Target, a DUF6673 domain-containing protein from Lachnospiraceae: MSRWKFGKFEAEVDFTDADFMDALEEAQKELADRSMEIPKVGKKSDIIRAQVGCFAQFFDHIFGPGTSEKMYEGRASLELAIQSAESFSRFGEQEGRRMDDSYSKYYVNRNRQQRRSSPKGQSHNR

Starting design, an 89-residue minibinder: MLEEIEEAQKTVSELEKRDFSPEIREVLEFMRETLKVLKTGDYSPEVKDELENMLIELISKFMKFMFEDPQLRRGQFAVYRILMKLLKQ

Predicted complex (target, then binder):
Amino acid sequence: MSRWKFGKFEAEVDFTDADFMDALEEAQKELADRSMEIPKVGKKSDIIRAQVGCFAQFFDHIFGPGTSEKMYEGRASLELAIQSAESFSRFGEQEGRRMDDSYSKYYVNRNRQQRRSSPKGQSHNR
Amino acid sequence: MLEEIEEAQKTVSELEKRDFSPEIREVLEFMRETLKVLKTGDYSPEVKDELENMLIELISKFMKFMFEDPQLRRGQFAVYRILMKLLKQ
């Protein structure tokens, strides 16, 4: 479990937590769907607020109500929203890389071998 | 700034060599067009307005594909950083 911070928001994040990973997947799908509904024509400030809102809902879904308010401190700033998405993405990539280094080819190969040698007698393939 | 733009262009070129869907290839083409405008150094009010419109569209496309590919995501963020620096002036 590692700590992620942005603005006034901080949280311990566990990428092995099933409920967290479910929330993340759902939030990712909602973000993609909402992005397609952002108006392409209209007052630029309204479009920017809609875009920031999409990011805000993404983080509020994952971490709970009030998260984006702490992150953005009430601002509808596209720069802040993009910075937060980059920060979280980088954090997720760093956590994935850290866990891969811990589970290197030795662990992955050992787990695959253990699974394939179950009572079913299934052979290793690939 | 020019070095940053050229580095992003290299990243886009590497991504264009990959076997992405047509929709993602459109995103890459849009990123390339944006970088070309940025590289001109012409930041008249008309060009800044165009860059702002390009940013808005690019962010919407990014949200759709944000979790598709890490290299694509890094390329999109590189373009966003350049745009953000310019639009803040």

The site is mostly helical. The target's Leu31, Phe55, Phe58, Leu78, Ile82 and Ala85 form a hydrophobic surface, with Gln51 alongside and Lys44, Glu79, Glu86 and Glu93 supplying charge. The binder meets it with helix 3, helix 4 and the loop between them. All structures and binding outcomes here are computed, not measured. Each mutant is made from and compared with the template, the best design so far.

S60F replaces a helix 3 serine that hydrogen-bonds to the target's Gln51. Predicted affinity increases, and the mutant becomes the template. Phe60 lies against target Ser35, Ile38, Lys40 and Ile47, probably burying enough surface to outweigh the lost bond.

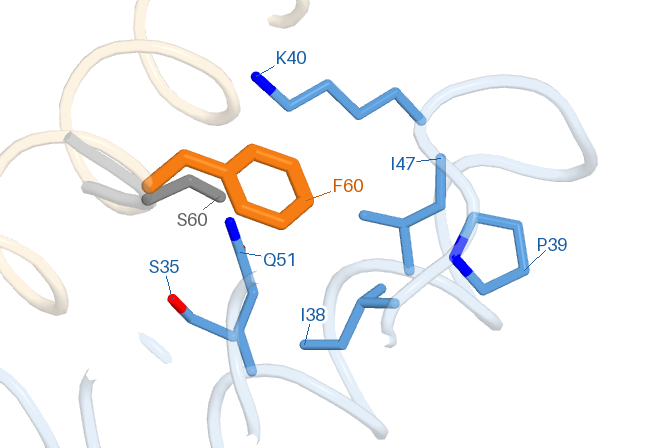
S60F, with the old side chain gray, the new one orange, and target residues including Ser35, Ile38, Lys40 and Ile47 blue. Throughout, dashed lines are the polar contacts of just the one model drawn; some don't hold up in repeat predictions, and the text doesn't count them.

E26K+D49E changes the binder's Glu26, on helix 2 with no lasting target contact, and Asp49, which forms a salt bridge with target Lys44. The mutant comes out far behind in the prediction. Glu49 keeps the bridge, but the binder shifts and its Ile59 leaves target Gln51, Phe55 and Leu78. The contacts do not reveal which mutation is responsible.

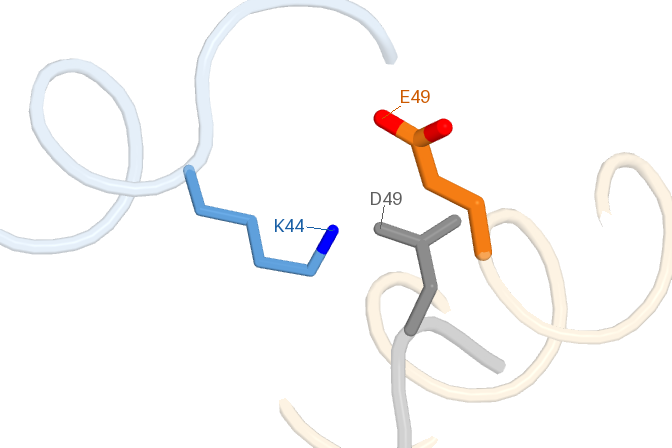
D49E beside the target's Lys44.

K64Q+M84F alters the binder's Lys64, which grazes target Ala32, Ser35 and Met36, and its helix 4 Met84, which rests on target Glu79. Predicted binding is improved, and both mutations enter the template. Gln64 meets target Leu31, while Phe84 finds no stable partner. The binder moves, bringing its Phe60 onto target Leu31, Gln51 and Cys54, so the gain may come from the overall fit.

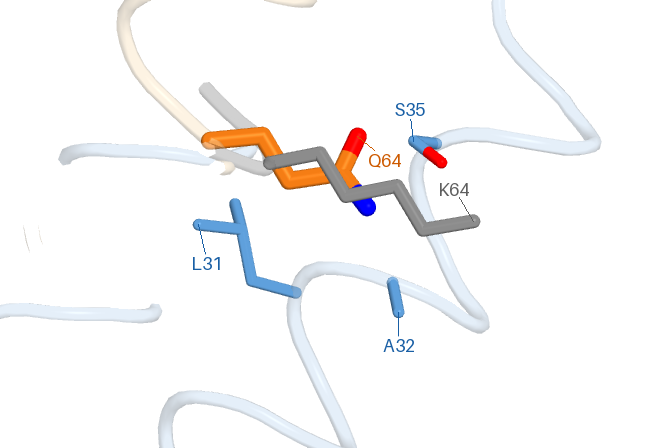
K64Q near target Leu31, Ala32 and Ser35, with the old binder overlaid on the new pose.

F60E puts an acid in place of the ring that now touches target Leu31, Ser35, Ile38, Gln51, Cys54 and Phe55. Predicted affinity decreases sharply. No reliable pose emerges, plausibly because a carboxylate is costly to bury in this largely nonpolar patch.

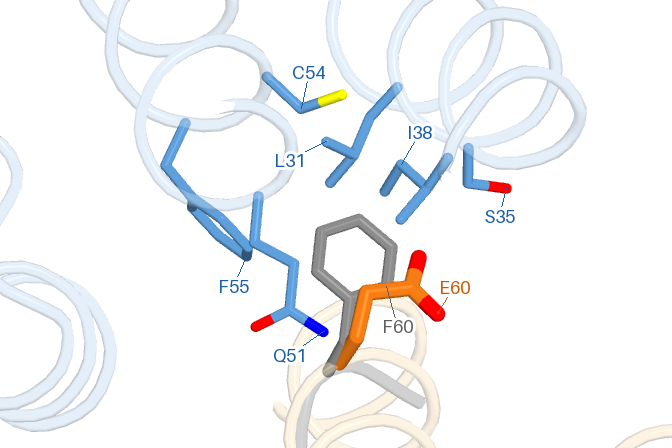
F60E overlaid on the earlier pose, among target Leu31, Ile38, Gln51 and Phe55.

I59F+F60S enlarges the binder's Ile59, which contacts target Ile82, and withdraws its Phe60 from the patch around target Leu31 and Phe55. This mutant is predicted to bind much worse. In a shifted pose, Phe59 reaches target Gln51, Phe55, Leu78 and Ile82, and Ser60 again bonds to that glutamine. A ring at 59 apparently cannot stand in for one at 60.

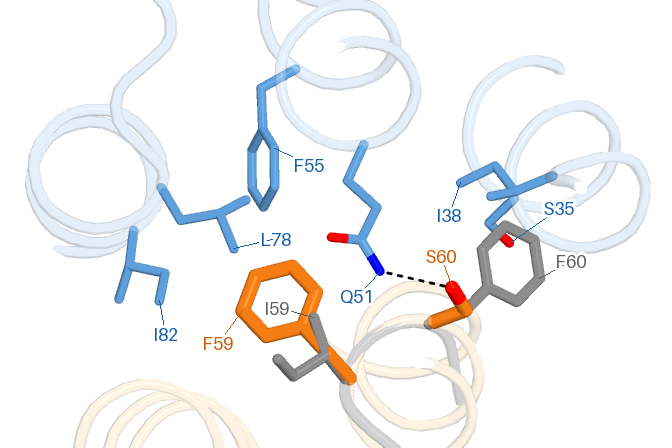
I59F+F60S with target Gln51, Phe55, Leu78 and Ile82, the old binder overlaid on the new pose.

E57M+F67Y changes the binder's Glu57, salt-bridged to target Lys40, and its loop residue Phe67, nestled among target Phe55, Phe58, Ala85 and Phe88. Predicted binding is greatly reduced. Met57 still touches the lysine but cannot pair with its charge, and Tyr67 lies on target Leu24 instead. The lost bridge, a hydroxyl unsuited to the aromatic cluster, or both could be the cause.

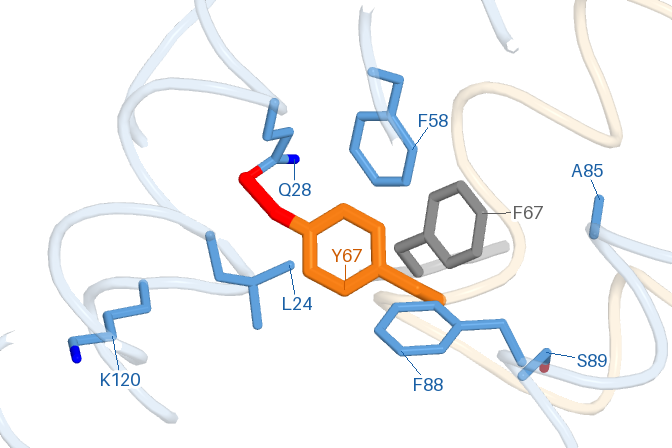
F67Y with target Leu24, Phe58, Ala85 and Phe88.

In I56K+R73K, the binder's original Ile56 leans on target Lys44 and makes a backbone hydrogen bond to Gln51. Its Arg73 lies along target Glu86, Ser89 and the like-charged Arg90, bonding to Ser89 and pairing with Glu93. The mutations are predicted to weaken binding severely, and the mutant cannot be placed with confidence. Lys56 may repel target Lys44, and Lys73 may miss arginine's wider hydrogen bonding.

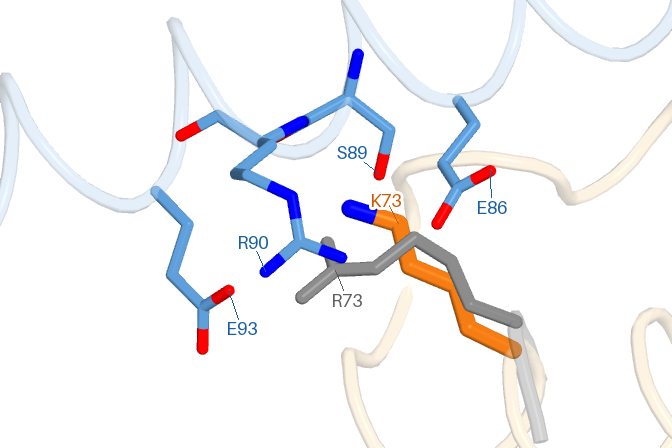
R73K overlaid on the earlier pose, facing target Glu86, Ser89, Arg90 and Glu93.

F60D+Q64E makes acids of the binder's Phe60, seated between target Leu31, Ile38 and Phe55, and its Gln64, which touches the same leucine. The mutant comes out far behind in the prediction, without a dependable pose. Given F60E, charge at 60 is a likely cause, though Q64E may contribute.

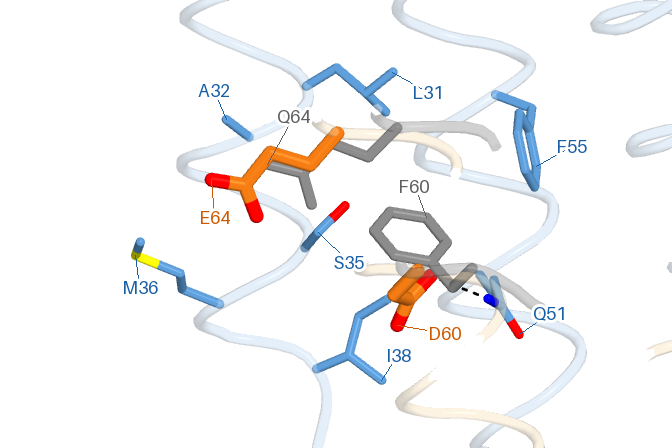
F60D+Q64E near target Leu31, Ser35, Ile38 and Phe55.

D49E+Y80P changes the binder's Asp49, paired with target Lys44, and its Tyr80, which sits on target Ile82. Predicted affinity decreases. Glu49 only brushes the lysine, and although Pro80 keeps its contact, the binder's Arg73 loses its bond to target Ser89. Proline may distort helix 4, but D49E also appears in an earlier losing pair and could share the blame.

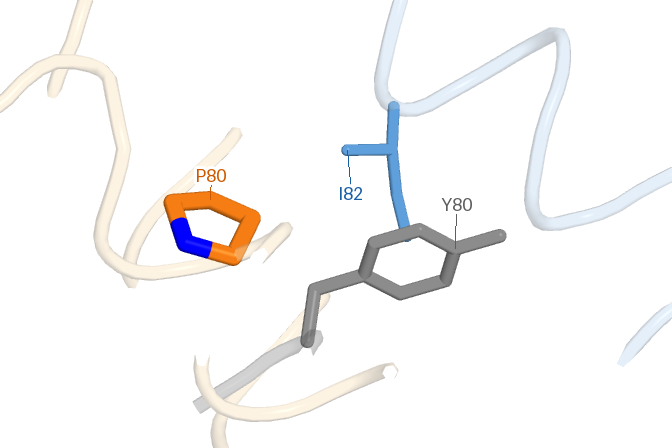
Y80P against target Ile82, with the old binder overlaid on the new pose.

I59V trims a helix 3 side chain that touches target Ile82. Predicted binding is essentially unchanged, and the template keeps isoleucine. Val59 holds the same contact, so the extra carbon seems dispensable in this pose.

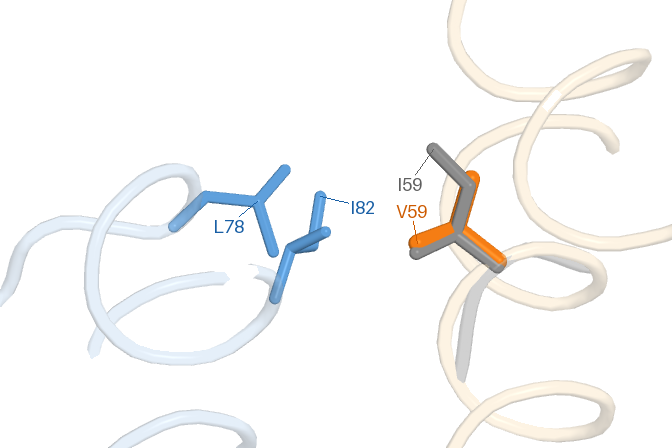
I59V beside target Leu78 and Ile82.

N53H+M63A replaces the binder's Asn53, which skims the target around Lys40 and Lys44, and its Met63, which lies across target Phe55, Ile82 and Ala85. The mutant is predicted to bind far worse. His53 contacts target Val41 and Lys44 and bonds to the Gly42 backbone, while Ala63 retains only target Phe55. The lost methionine packing probably outweighs the histidine's new contacts.

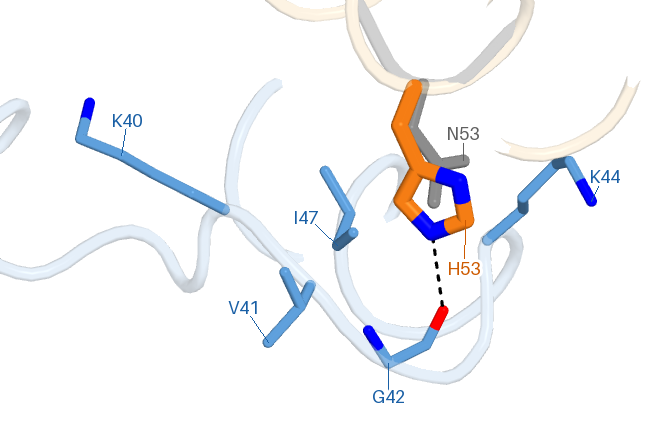
N53H with target Val41, Gly42 and Lys44.

I56F enlarges the binder residue that rests on target Lys44 and bonds through the backbone to Gln51. Predicted affinity stays about level, and the mutation is not kept. Phe56 preserves both interactions and adds target Ile47, Ile48 and Leu78, so more contact need not improve the prediction.

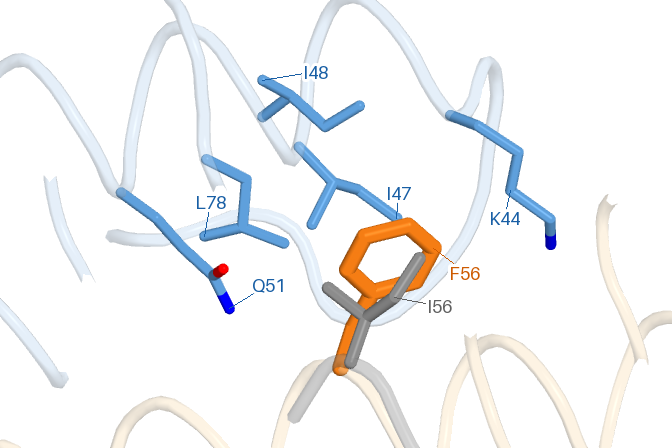
I56F among target Lys44, Ile47, Ile48, Gln51 and Leu78.

M66G+L86F changes the binder's loop residue Met66, which touches target Ala85 and Ser89, and its helix 4 Leu86, which has no regular target contact. The pair is predicted to strengthen binding and joins the template. Neither new residue steadily touches the target, but the binder resettles: its Ile59 regains target Gln51, Phe55 and Leu78, while its Phe60 leaves target Leu31 and Gln51. A more flexible loop or altered packing within the binder might permit this.

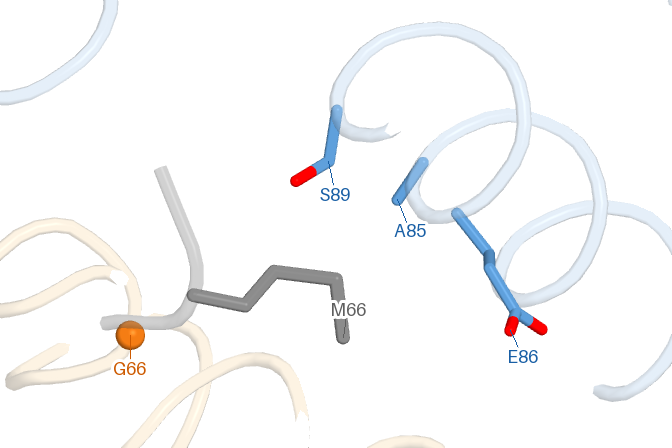
M66G near target Ala85, Glu86 and Ser89.

E52K+R81W replaces the binder's Glu52 and Arg81, salt-bridged to target Lys44 and Glu86 respectively, with the arginine also close to target Arg90. Predicted binding is about the same, so the template stands. Lys52 still touches target Lys44, and Trp81 spreads over target Glu79, Ile82, Gln83 and Glu86, hydrogen-bonding to the last. This packing may offset the lost bridges.

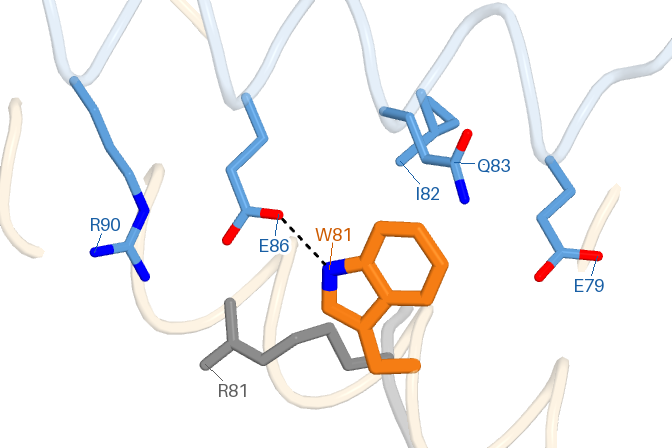
R81W with target Glu79, Ile82, Gln83, Glu86 and Arg90.

I59V+G75V shortens the binder's Ile59, now against target Gln51, Phe55, Leu78 and Ile82, and enlarges its Gly75, which lacks a steady target contact. The mutant comes out behind in the prediction. It docks differently, with Val59 touching only target Phe55. Isoleucine may matter more in this template than before, or Val75 may disturb helix 4.

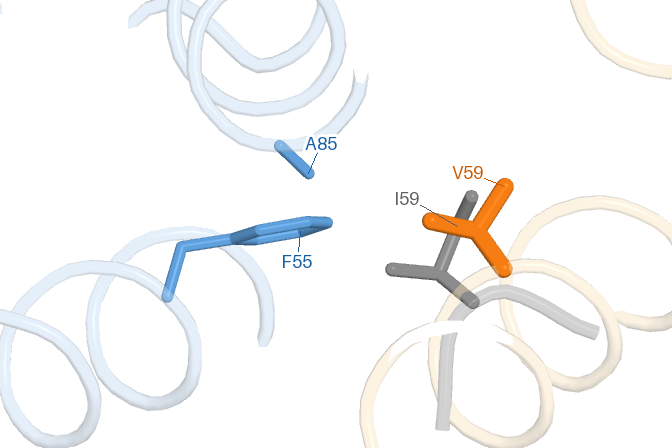
I59V near target Phe55 and Ala85, with the old binder overlaid on the new pose.

N53D adds a charge to a helix 3 residue hydrogen-bonded to target Lys44. Predicted affinity hardly moves, and asparagine stays. Asp53 forms a salt bridge with the lysine, perhaps a redundant one, since the binder's Asp49 and Glu52 already do so.

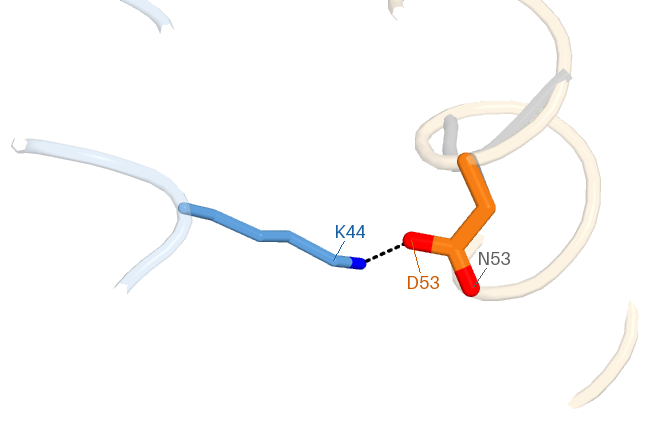
N53D next to target Lys44.

M63V+F84Y changes the binder's Met63, now surrounded by target Leu31, Ser35, Gln51, Cys54 and Phe55, and its Phe84, now on target Leu78, Glu79 and Ile82. Predicted binding is strongly reduced, and the pose is uncertain. Short, branched valine probably cannot fill the methionine's space, although the tyrosine hydroxyl may also interfere.

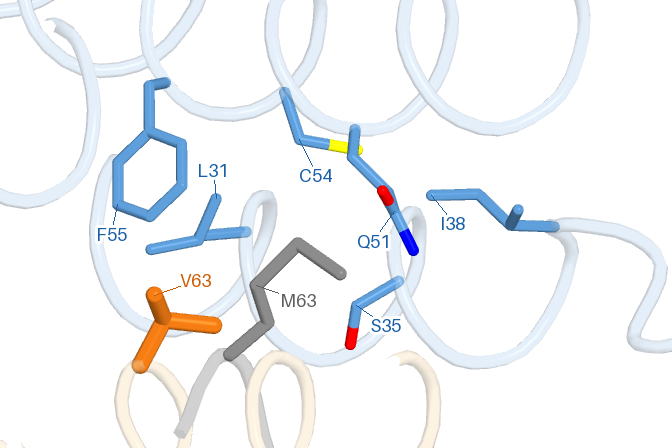
M63V among target Leu31, Ser35, Gln51, Cys54 and Phe55.

The best design carries S60F+K64Q+M66G+M84F+L86F and is predicted to bind far better than the start, with a confidently modelled interface: MLEEIEEAQKTVSELEKRDFSPEIREVLEFMRETLKVLKTGDYSPEVKDELENMLIELIFKFMQFGFEDPQLRRGQFAVYRILFKFLKQ

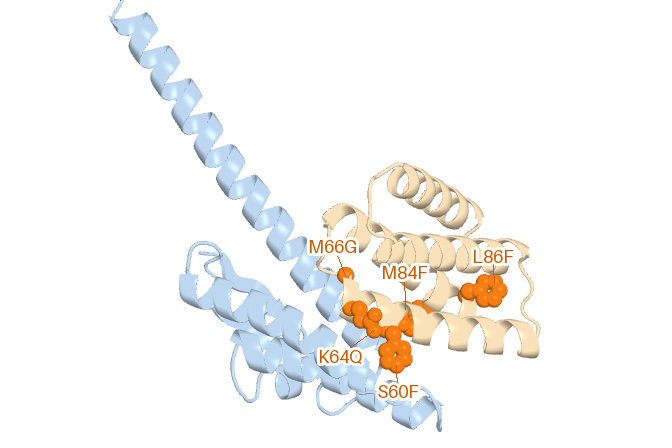
The final complex, with the target pale blue, the binder pale orange and side chains that differ from the start as orange spheres.

The predictions favor a hydrophobic binder face built from Ile56, Ile59, Phe60, Met63 and Phe67, covering the target around Leu31, Ile38, Gln51 and Phe55. Phenylalanine at 60 is the only gain traced to a single mutation. Position 56 tolerates a larger ring, while paired mutations suggest keeping a long nonpolar chain at 63 and a ring without a hydroxyl at 67. On helix 4, Phe77, Tyr80 and Phe84 cover the target's Ile82. The binder's Gln64 with Phe84, and Gly66 with Phe86, are favored only as pairs.

Around this core, the favored design sets acids at 49, 52 and 57 against target Lys44 and Lys40, and bases at 74, 81 and 88 against target Glu93, Glu86 and Glu79, though a further acid at 53 brings no predicted gain. The clearest thing to avoid is an acid at 60. On the less certain evidence of paired mutations, the predictions also disfavor lysine at 56 or 73, glutamate at 49, loss of the acid at 57, small residues at 63 and proline at 80.